Nanobody design against a DUF3768 domain-containing protein from Sphingomonas

Target sequence: MTADTVSRTEPINTETVSRTARIAALSDRCRHGLDRNARHMITQNLRATLDQNGPVHGLLATSRLVKAIREYQFTADDGPERDFGAFDFDGHRVCFKVDCYEPSMEWGAEDPSDASATVRVMTIMLTSDY

Starting nanobody, numbered sequentially along the chain: QVKLQQSGGGLVQPGGSLRLSCAASESVIRHGKAGWYRQAPGNQRELVATILTAAVIDYADSVKGRFTISRDNAKNTVYLQMNNLEPGDTAVYYCNLVVLRGGGILESYWGQGTQVTVSS

The two are predicted to dock like this:
């Protein structure tokens, strides 16, 4: 294993791009429901907004919102880690944010690209909740 | 509990530059919306800038083009680069961090403040 050692002197920009791509892939897995350790949360204000026309309408609206988040089309302004998006839904401005924590859930993860050392939480909220 | 420690600031001539820093005591900067506010004597605290992601940054109209907010997640620090300073920028500057905790709970933290004085 000697040739691979020479390749480890690559520029820091190359490592940053590769790291960003790994983080984006993990963000996508969380958003798509493919990360079994991830959590999905909806804020109280958004929940109340979705339920304002009754529980049946709320259930259907929630299903449509989850689908819209799964199908979200990222733009250059959203950033390369694919961990935040905002869009109009049923006359409201909503967003989702994927955050990466150490397993205790008290601290941010030191290395978001390391899936084995992290827990991802996707929070769905009104943009005004921030 | 997150503690925000501010540094930078001081006295500068008009047209000068300063860089404010705000370091969090915990690895939480990536999980929140960071911001800078300022308060001149006798005035209400006003928003200067916020950063939620690299693509979601807002500035007050009075500082656009002169101030730049940024963060370094590895150093757990938020910065405000202030260029072309004017006497009207004289104020105490506060950093703010709104952290999204598990369960969808938002918590707000404030730094201790740092004086910026632009004297002609």
């Amino acid at each position: 294993m000697t040739a691979d050692t020479v390749s480890r002197t690559e520029p820091i920009n190359t490592e940053t791009v590769s790291r960003t791509a790994r983080i984006a892939a993990l963000s996508d897995r969380c958003r798509h429901g493919l990360d079994r350790n991830a959590r999905h949360m909806i804020t109280q204000n958004l929940r109340a907004t979705l339920d304002q026309n009754g529980p049946v309408h709320g259930l259907l609206a929630t299903s449509r919102l989850v689908k819209a988040i799964r199908e979200y089309q990222f733009t250059a302004d959203d950033g390369p880690e694919r961990d935040f998006g905002a869009f109009d839904f049923d006359g409201h401005r909503v967003c989702f944010k994927v955050d990466c924590y150490e397993p205790s859930m008290e601290w941010g993860a030191e290395d978001p690209s390391d899936a084995s050392a992290t827990v991802r939480v996707m929070t769905i909220m009104l943009t005004s909740d921030y | 509990q997150v503690k925000l420690q501010q540094s930078g600031g001081g006295l500068v001539q008009p047209g000068g530059s300063l860089r404010l820093s705000c370091a969090a005591s915990e690895s939480v900067i990536r999980h929140g919306k960071a911001g800078w506010y300022r308060q001149a004597p006798g005035n209400q605290r006003e928003l200067v800038a916020t950063i939620l992601t690299a693509a979601v940054i807002d500035y007050a109209d009075s500082v656009k083009g002169r101030f730049t907010i940024s963060r370094d997640n590895a150093k757990n620090t938020v910065y405000l680069q202030m260029n072309n300073l004017e006497p009207g920028d004289t104020a105490v500057y506060y950093c703010n961090l709104v952290v999204l905790r598990g369960g969808g709970i938002l918590e707000s933290y404030w730094g201790q403040g740092t004086q910026v004085t632009v004297s002609s």

All structures and effects described here came from a structure prediction model, and no binding was measured.

The first candidate made three replacements in the binder's CDR3: Val98 to Ile, Gly102 to Leu and Ile105 to Arg. By the model's reckoning, it bound about as well as the parent sequence, the best design up to that point. Ile98 lay against the target's C-terminal Tyr130, as valine had, and position 105 had no stable contact before or after. Leu102 rested on target Tyr101 and Met105, where glycine had only grazed Tyr101. The added hydrophobic contact brought no net benefit, and the parent was kept.

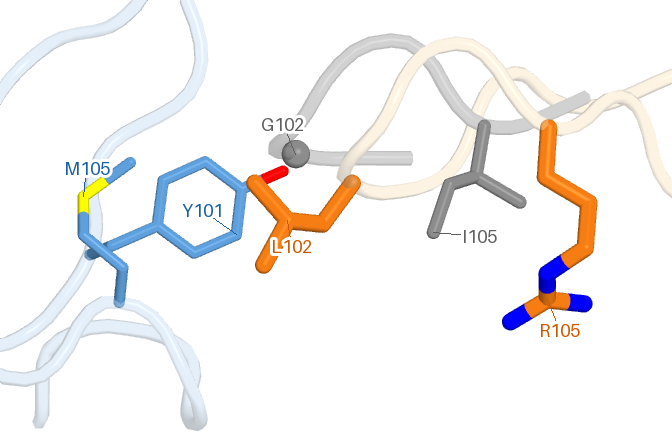
Gly102 to Leu and Ile105 to Arg are shown with target Tyr101 and Met105, with old side chains in gray, new ones in orange and target residues in blue. Only one of the repeated predictions is pictured each time, with dashes for its possible hydrogen bonds; a bond that most other predictions lack is treated as absent in the text.

Val56 to Phe in CDR2, with Arg101 to Lys in CDR3, produced tighter predicted binding than the parent sequence. Val56 had touched target Phe84, whereas the larger ring lay across Ala86, Phe87 and Arg93 on the target's strands and reached Thr127. Binder Asp58 also gained a salt bridge to Arg93. Binder position 101 only brushed target Tyr101 with either side chain, so the CDR2 contacts were the likelier explanation, although neither replacement was tested alone. This candidate became the parent.

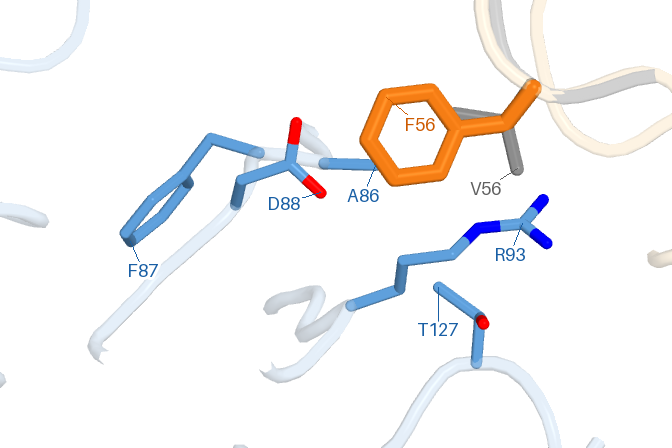
Val56 to Phe is shown with target Ala86, Phe87, Asp88, Arg93 and Thr127.

With Arg30 to Tyr in CDR1, Asp58 to Ser in CDR2 and Leu106 to Val in CDR3, modelled binding deteriorated sharply. The model could not place this candidate reliably, so only the old contacts offered clues. Arg30 had paired with target Asp83 and Asp58 with target Arg93, and neutral side chains could preserve neither salt bridge. Valine also shortened a side chain that had leaned on target Tyr130. The replacements were dropped.

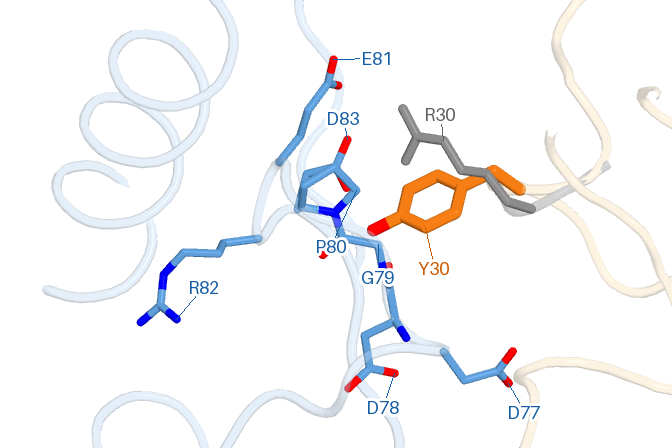
Arg30 to Tyr is laid onto the parent's pose, beside target residues Asp77 through Asp83.

The binder bearing Val98 to Leu and Leu106 to Phe was expected to hold the target less well than the parent sequence. Both CDR3 positions still met target Tyr130, and Phe106 also touched Asp129. The contacts did not explain the decline, though the space around the tyrosine may have suited the original shapes better. The parent stayed.

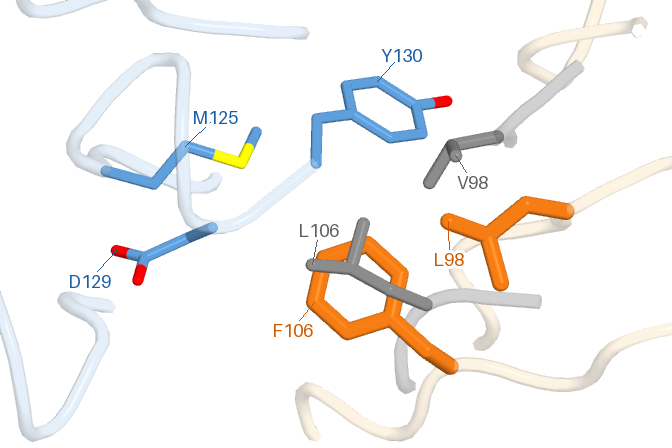
Leu106 to Phe and Val98 to Leu are shown with target Met125, Asp129 and Tyr130.

Combining His31 to Asp in CDR1 with Val98 to Ile and Lys101 to Phe in CDR3 greatly destabilized the predicted complex. No dependable binding arrangement emerged. In the parent, His31 had rested against target Lys97, Val98 had met Tyr130, and Lys101 had made little contact. Ile98 had been tolerated in the first candidate, which pointed toward the other two replacements. An aspartate might have attracted Lys97, but it also removed a ring and put negative charge near target Asp83. None was retained.

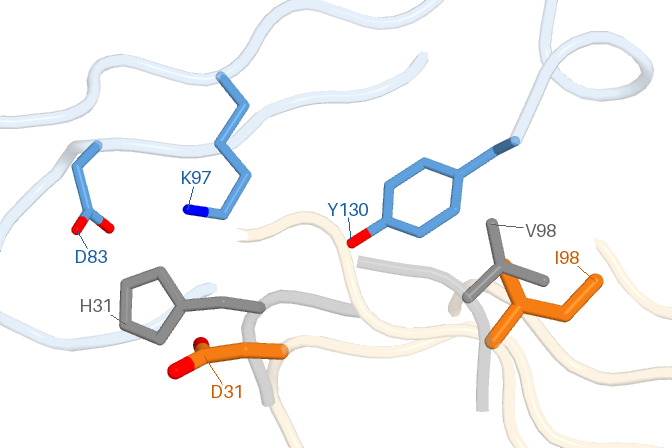
His31 to Asp and Val98 to Ile are shown with target Asp83, Lys97 and Tyr130.

Replacing Thr53 with Asp in CDR2 and Gly104 with Thr in CDR3 lowered the predicted affinity, and the candidate's position on the target was uncertain. Thr53 had sat against target Phe84, while Gly104 had only skimmed Met41. A carboxylate beside an aromatic ring, with target Asp77 and Asp78 nearby, was plausibly a poor match, but its effect could not be separated from the threonine's. The parent was unchanged.

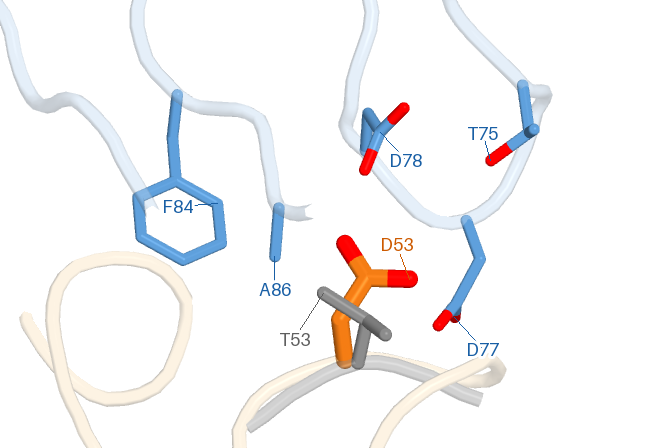
Thr53 to Asp is laid onto the parent's pose, with target Thr75, Asp77, Asp78, Phe84 and Ala86.

The candidate with Asp58 to Asn and Gly102 to Arg was, in the model's estimate, a weaker binder than the parent sequence. It had no trustworthy docked structure. Asparagine kept the size of Asp58 but lacked the charge for its salt bridge with target Arg93. Gly102 had hydrogen-bonded through its backbone to target Tyr101, and arginine may have disturbed that, although the earlier leucine suggested that a side chain could fit here. Both were discarded.

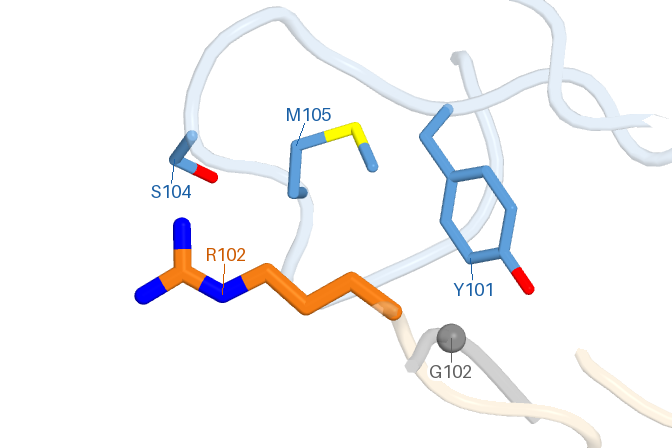
Gly102 to Arg is shown with target Tyr101, Ser104 and Met105.

Phe56 to Ser, Asp58 to Glu and Gly104 to Ile together gave much looser computed binding, again without a reliable placement. A small polar serine could not cover the surface that Phe56 had occupied on target Ala86, Phe87, Arg93 and Thr127. Glutamate lengthened the acid that had paired with Arg93, and isoleucine added bulk near target Met41. Loss of the ring was a likely contributor, and the parent was retained.

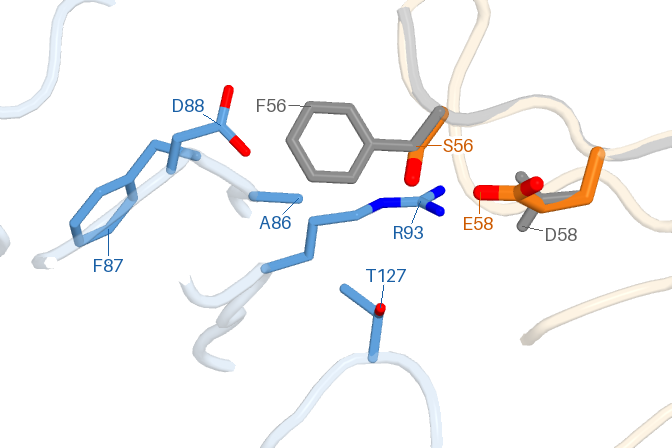
Phe56 to Ser and Asp58 to Glu are laid onto the parent's pose, with target Ala86, Phe87, Asp88, Arg93 and Thr127.

With Asp58 to Glu and Val98 to Ala, predicted binding fell below that of the parent sequence. Glu58 made no lasting contact with the target despite keeping the negative charge, suggesting that the bridge to Arg93 also depended on side-chain length. Ala98 scarcely reached target Tyr130, which valine had packed against. Either loss could have mattered, and neither replacement was kept.

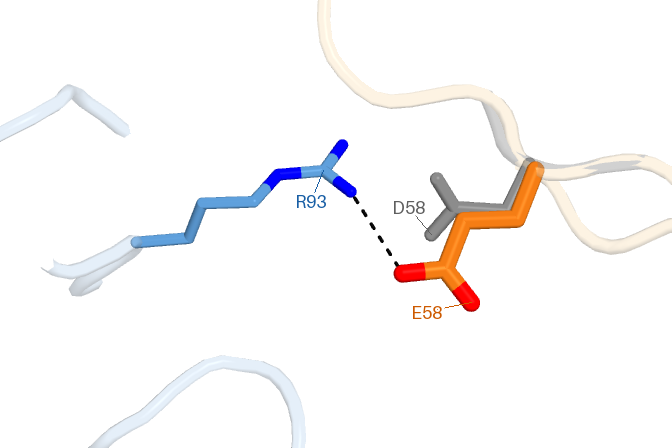
Asp58 to Glu is shown with target Arg93.

A binder carrying Ala54 to Arg in CDR2, plus Gly103 to Pro and Gly104 to Leu in CDR3, was predicted to grip the target better than the parent sequence. Ala54 had touched target Asp77 and hydrogen-bonded to it through the backbone, while arginine formed a salt bridge with it. The two glycines had only grazed target Met41. Now Pro103 nestled against Met41, Tyr101 and Val121, and Leu104 against Met41 and Thr43. These nonpolar side chains suited a largely hydrophobic patch on the target's strands, and proline may also have stiffened the loop. The gain belonged to the three jointly, and this candidate became the parent.

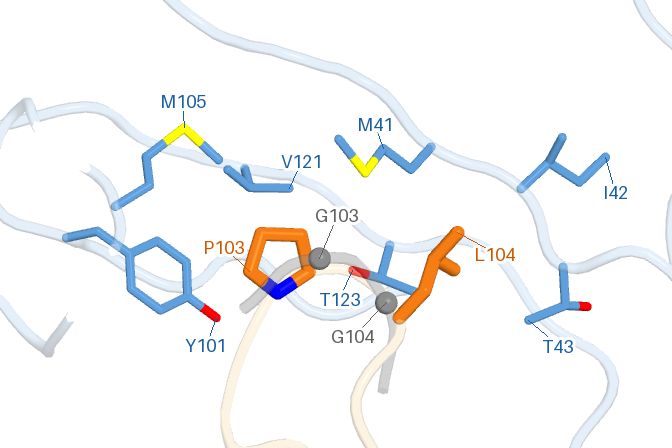
Gly103 to Pro and Gly104 to Leu are shown with target Met41, Thr43, Tyr101, Val121 and neighboring residues.

Pairing Val98 to Leu with Leu106 to Trp destabilized the modelled complex. Trp106 stayed against target Tyr130, but Leu98 made only glancing contact with it. Elsewhere, binder Lys33 lost its hydrogen bond to the backbone of target Thr127, and Arg54 lost its salt bridge to Asp77. Extra bulk around Tyr130 may have shifted the binder. The parent was kept.

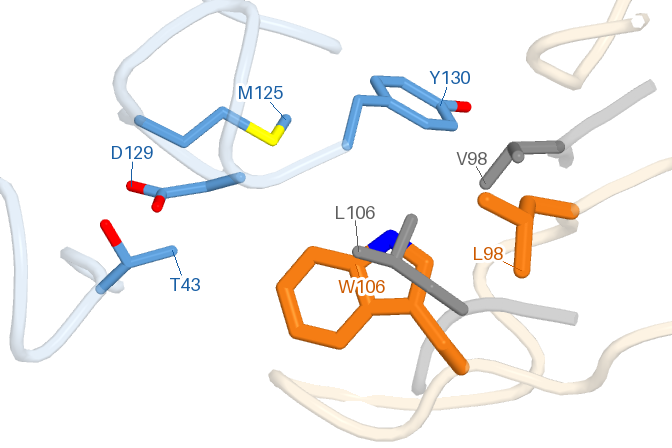
Leu106 to Trp and Val98 to Leu are shown with target Thr43, Met125, Asp129 and Tyr130.

The combination of Val98 to Ile, Leu104 to Met and Leu106 to Tyr was predicted to reduce affinity greatly. Ile98 and Tyr106 both remained against target Tyr130, and Tyr106 added packing and a hydrogen bond to the backbone of Asp129. However, Met104 kept Thr43 while losing target Met41, and the bridge from Arg54 to Asp77 disappeared. As with Phe and Trp, an aromatic residue at 106 accompanied a decline, though never as the sole replacement. This candidate was set aside.

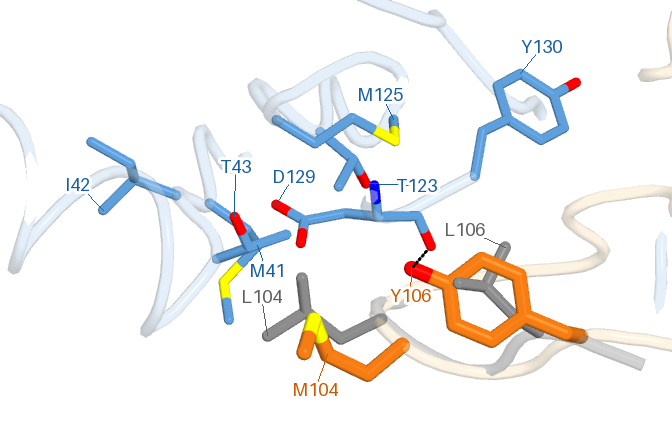
Leu104 to Met and Leu106 to Tyr are shown with target Met41, Thr43, Asp129, Tyr130 and neighboring residues.

The candidate with Arg54 to Lys and Leu100 to Phe bound, by the model's account, about as well as the parent sequence. Lys54 exchanged the salt bridge with target Asp77 for packing and a backbone hydrogen bond. In CDR3, Phe100 kept leucine's contacts with target Lys97 and Thr123 and extended to Met125 and Tyr130, while binder Leu104 lost touch with Thr43. Gains and losses may have cancelled, and the parent stayed.

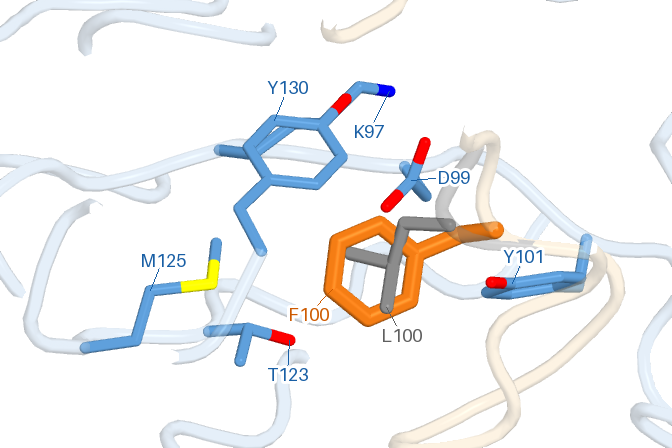
Leu100 to Phe is shown with target Lys97, Asp99, Tyr101, Thr123, Met125 and Tyr130.

Lys33 to Arg in CDR1, together with Leu100 to Lys, produced looser predicted binding. Arg33 preserved lysine's contacts with target Thr127 and Tyr130 and added a hydrogen bond to the Tyr130 backbone. Lys100 packed more widely than leucine, formed a salt bridge with target Asp99 and hydrogen-bonded to Thr123. These contacts did not account for the outcome. One possibility was that partly burying a positive charge beside target Lys97 cost more than the new bonds returned. Neither replacement was carried forward.

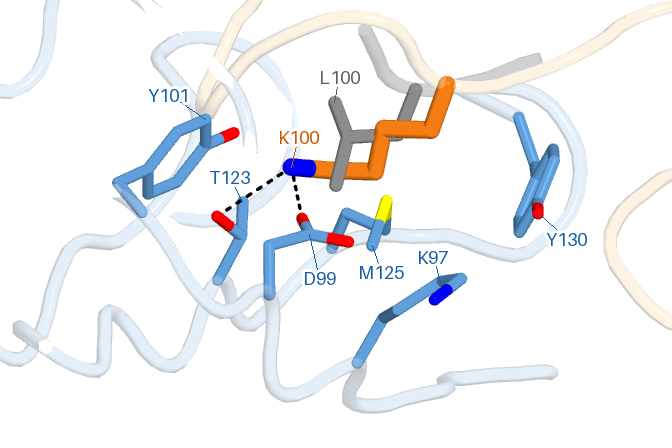
Leu100 to Lys is shown with target Lys97, Asp99, Tyr101, Thr123, Met125 and Tyr130.

With Gly32 to Ser in CDR1 and Ile57 to Lys in CDR2, computed binding improved over the parent sequence. Ser32 lightly touched target Tyr130, where glycine had made no consistent contact, and position 57 only brushed target Arg93 before and after. Such faint contacts did not explain the gain, which may have come from an effect on loop shape. This candidate became the parent.

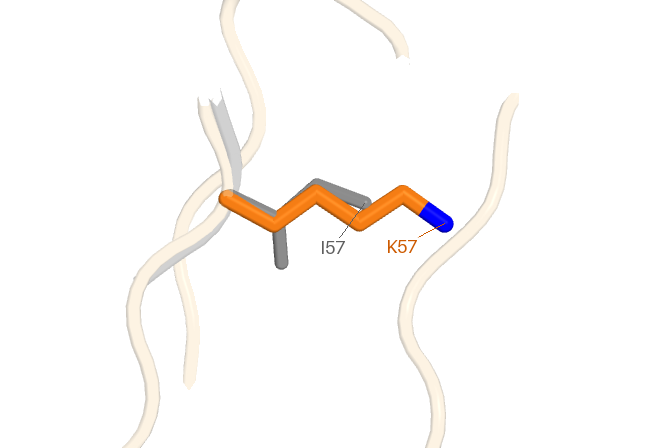
Ile57 to Lys is shown with no target residue close enough to be drawn.

The binder bearing His31 to Trp and Leu100 to Tyr was expected to hold the target far less well than the parent sequence. His31 had hydrogen-bonded to target Asp78 and Tyr130 and packed against Phe84 and Lys97, but tryptophan kept only Phe84. Tyr100 spread onto target Asp99, Met125 and Tyr130 and hydrogen-bonded to Asp99 and Thr123. Because Phe100 had been tolerated, the lost histidine contacts were the more obvious suspect, though burying tyrosine's hydroxyl may also have been costly. The parent was retained.

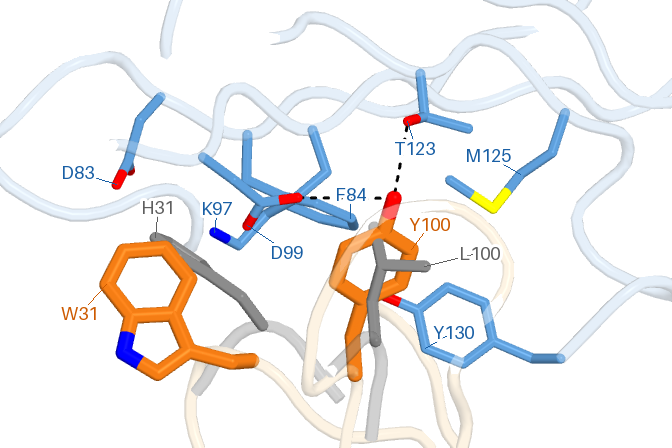
Leu100 to Tyr and His31 to Trp are shown with target Phe84, Lys97, Asp99, Thr123, Tyr130 and neighboring residues.

The best design therefore carried Gly32 to Ser, Ala54 to Arg, Val56 to Phe, Ile57 to Lys, Arg101 to Lys, Gly103 to Pro and Gly104 to Leu. Its predicted binding was far better than that of the starting nanobody, with moderate confidence in the modelled interface.

Final sequence: QVKLQQSGGGLVQPGGSLRLSCAASESVIRHSKAGWYRQAPGNQRELVATILTRAFKDYADSVKGRFTISRDNAKNTVYLQMNNLEPGDTAVYYCNLVVLKGPLILESYWGQGTQVTVSS

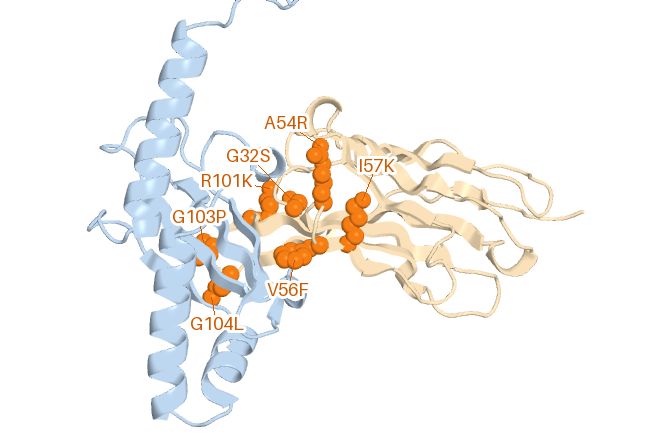
The final complex is shown with the target in pale blue, the binder in pale orange and the side chains that differ from the start as orange spheres.

Overall, the predictions favored hydrophobic coverage of the target's strands, supported by closely fitted polar contacts, though every candidate combined replacements and single-position preferences remained inferences. In CDR2, they favored an aromatic ring at 56 over target Ala86, Phe87 and Arg93, the short acid Asp58 opposite Arg93, and uncharged Leu52 and Thr53 against Phe84. Arg54 sat by target Asp77, but the final model showed only a backbone hydrogen bond there, so its salt bridge appeared dispensable. In CDR1, they favored His31 between target Asp78, Phe84, Lys97 and Tyr130, and Lys33 against Tyr130 and the Thr127 backbone. In CDR3, they favored nonpolar Pro103 and Leu104 on the Met41 patch, Leu or Phe at 100 over Lys97 and Thr123, and medium-sized aliphatic Val98 and Leu106 against Tyr130.

The predictions argued against replacing His31 or Asp58, shrinking Phe56, or placing an acid at 53, Leu or Ala at 98, Lys or Tyr at 100, or an aromatic ring at 106. Additional contacts alone were a poor guide, since several candidates gained hydrogen bonds and were still predicted to bind more weakly.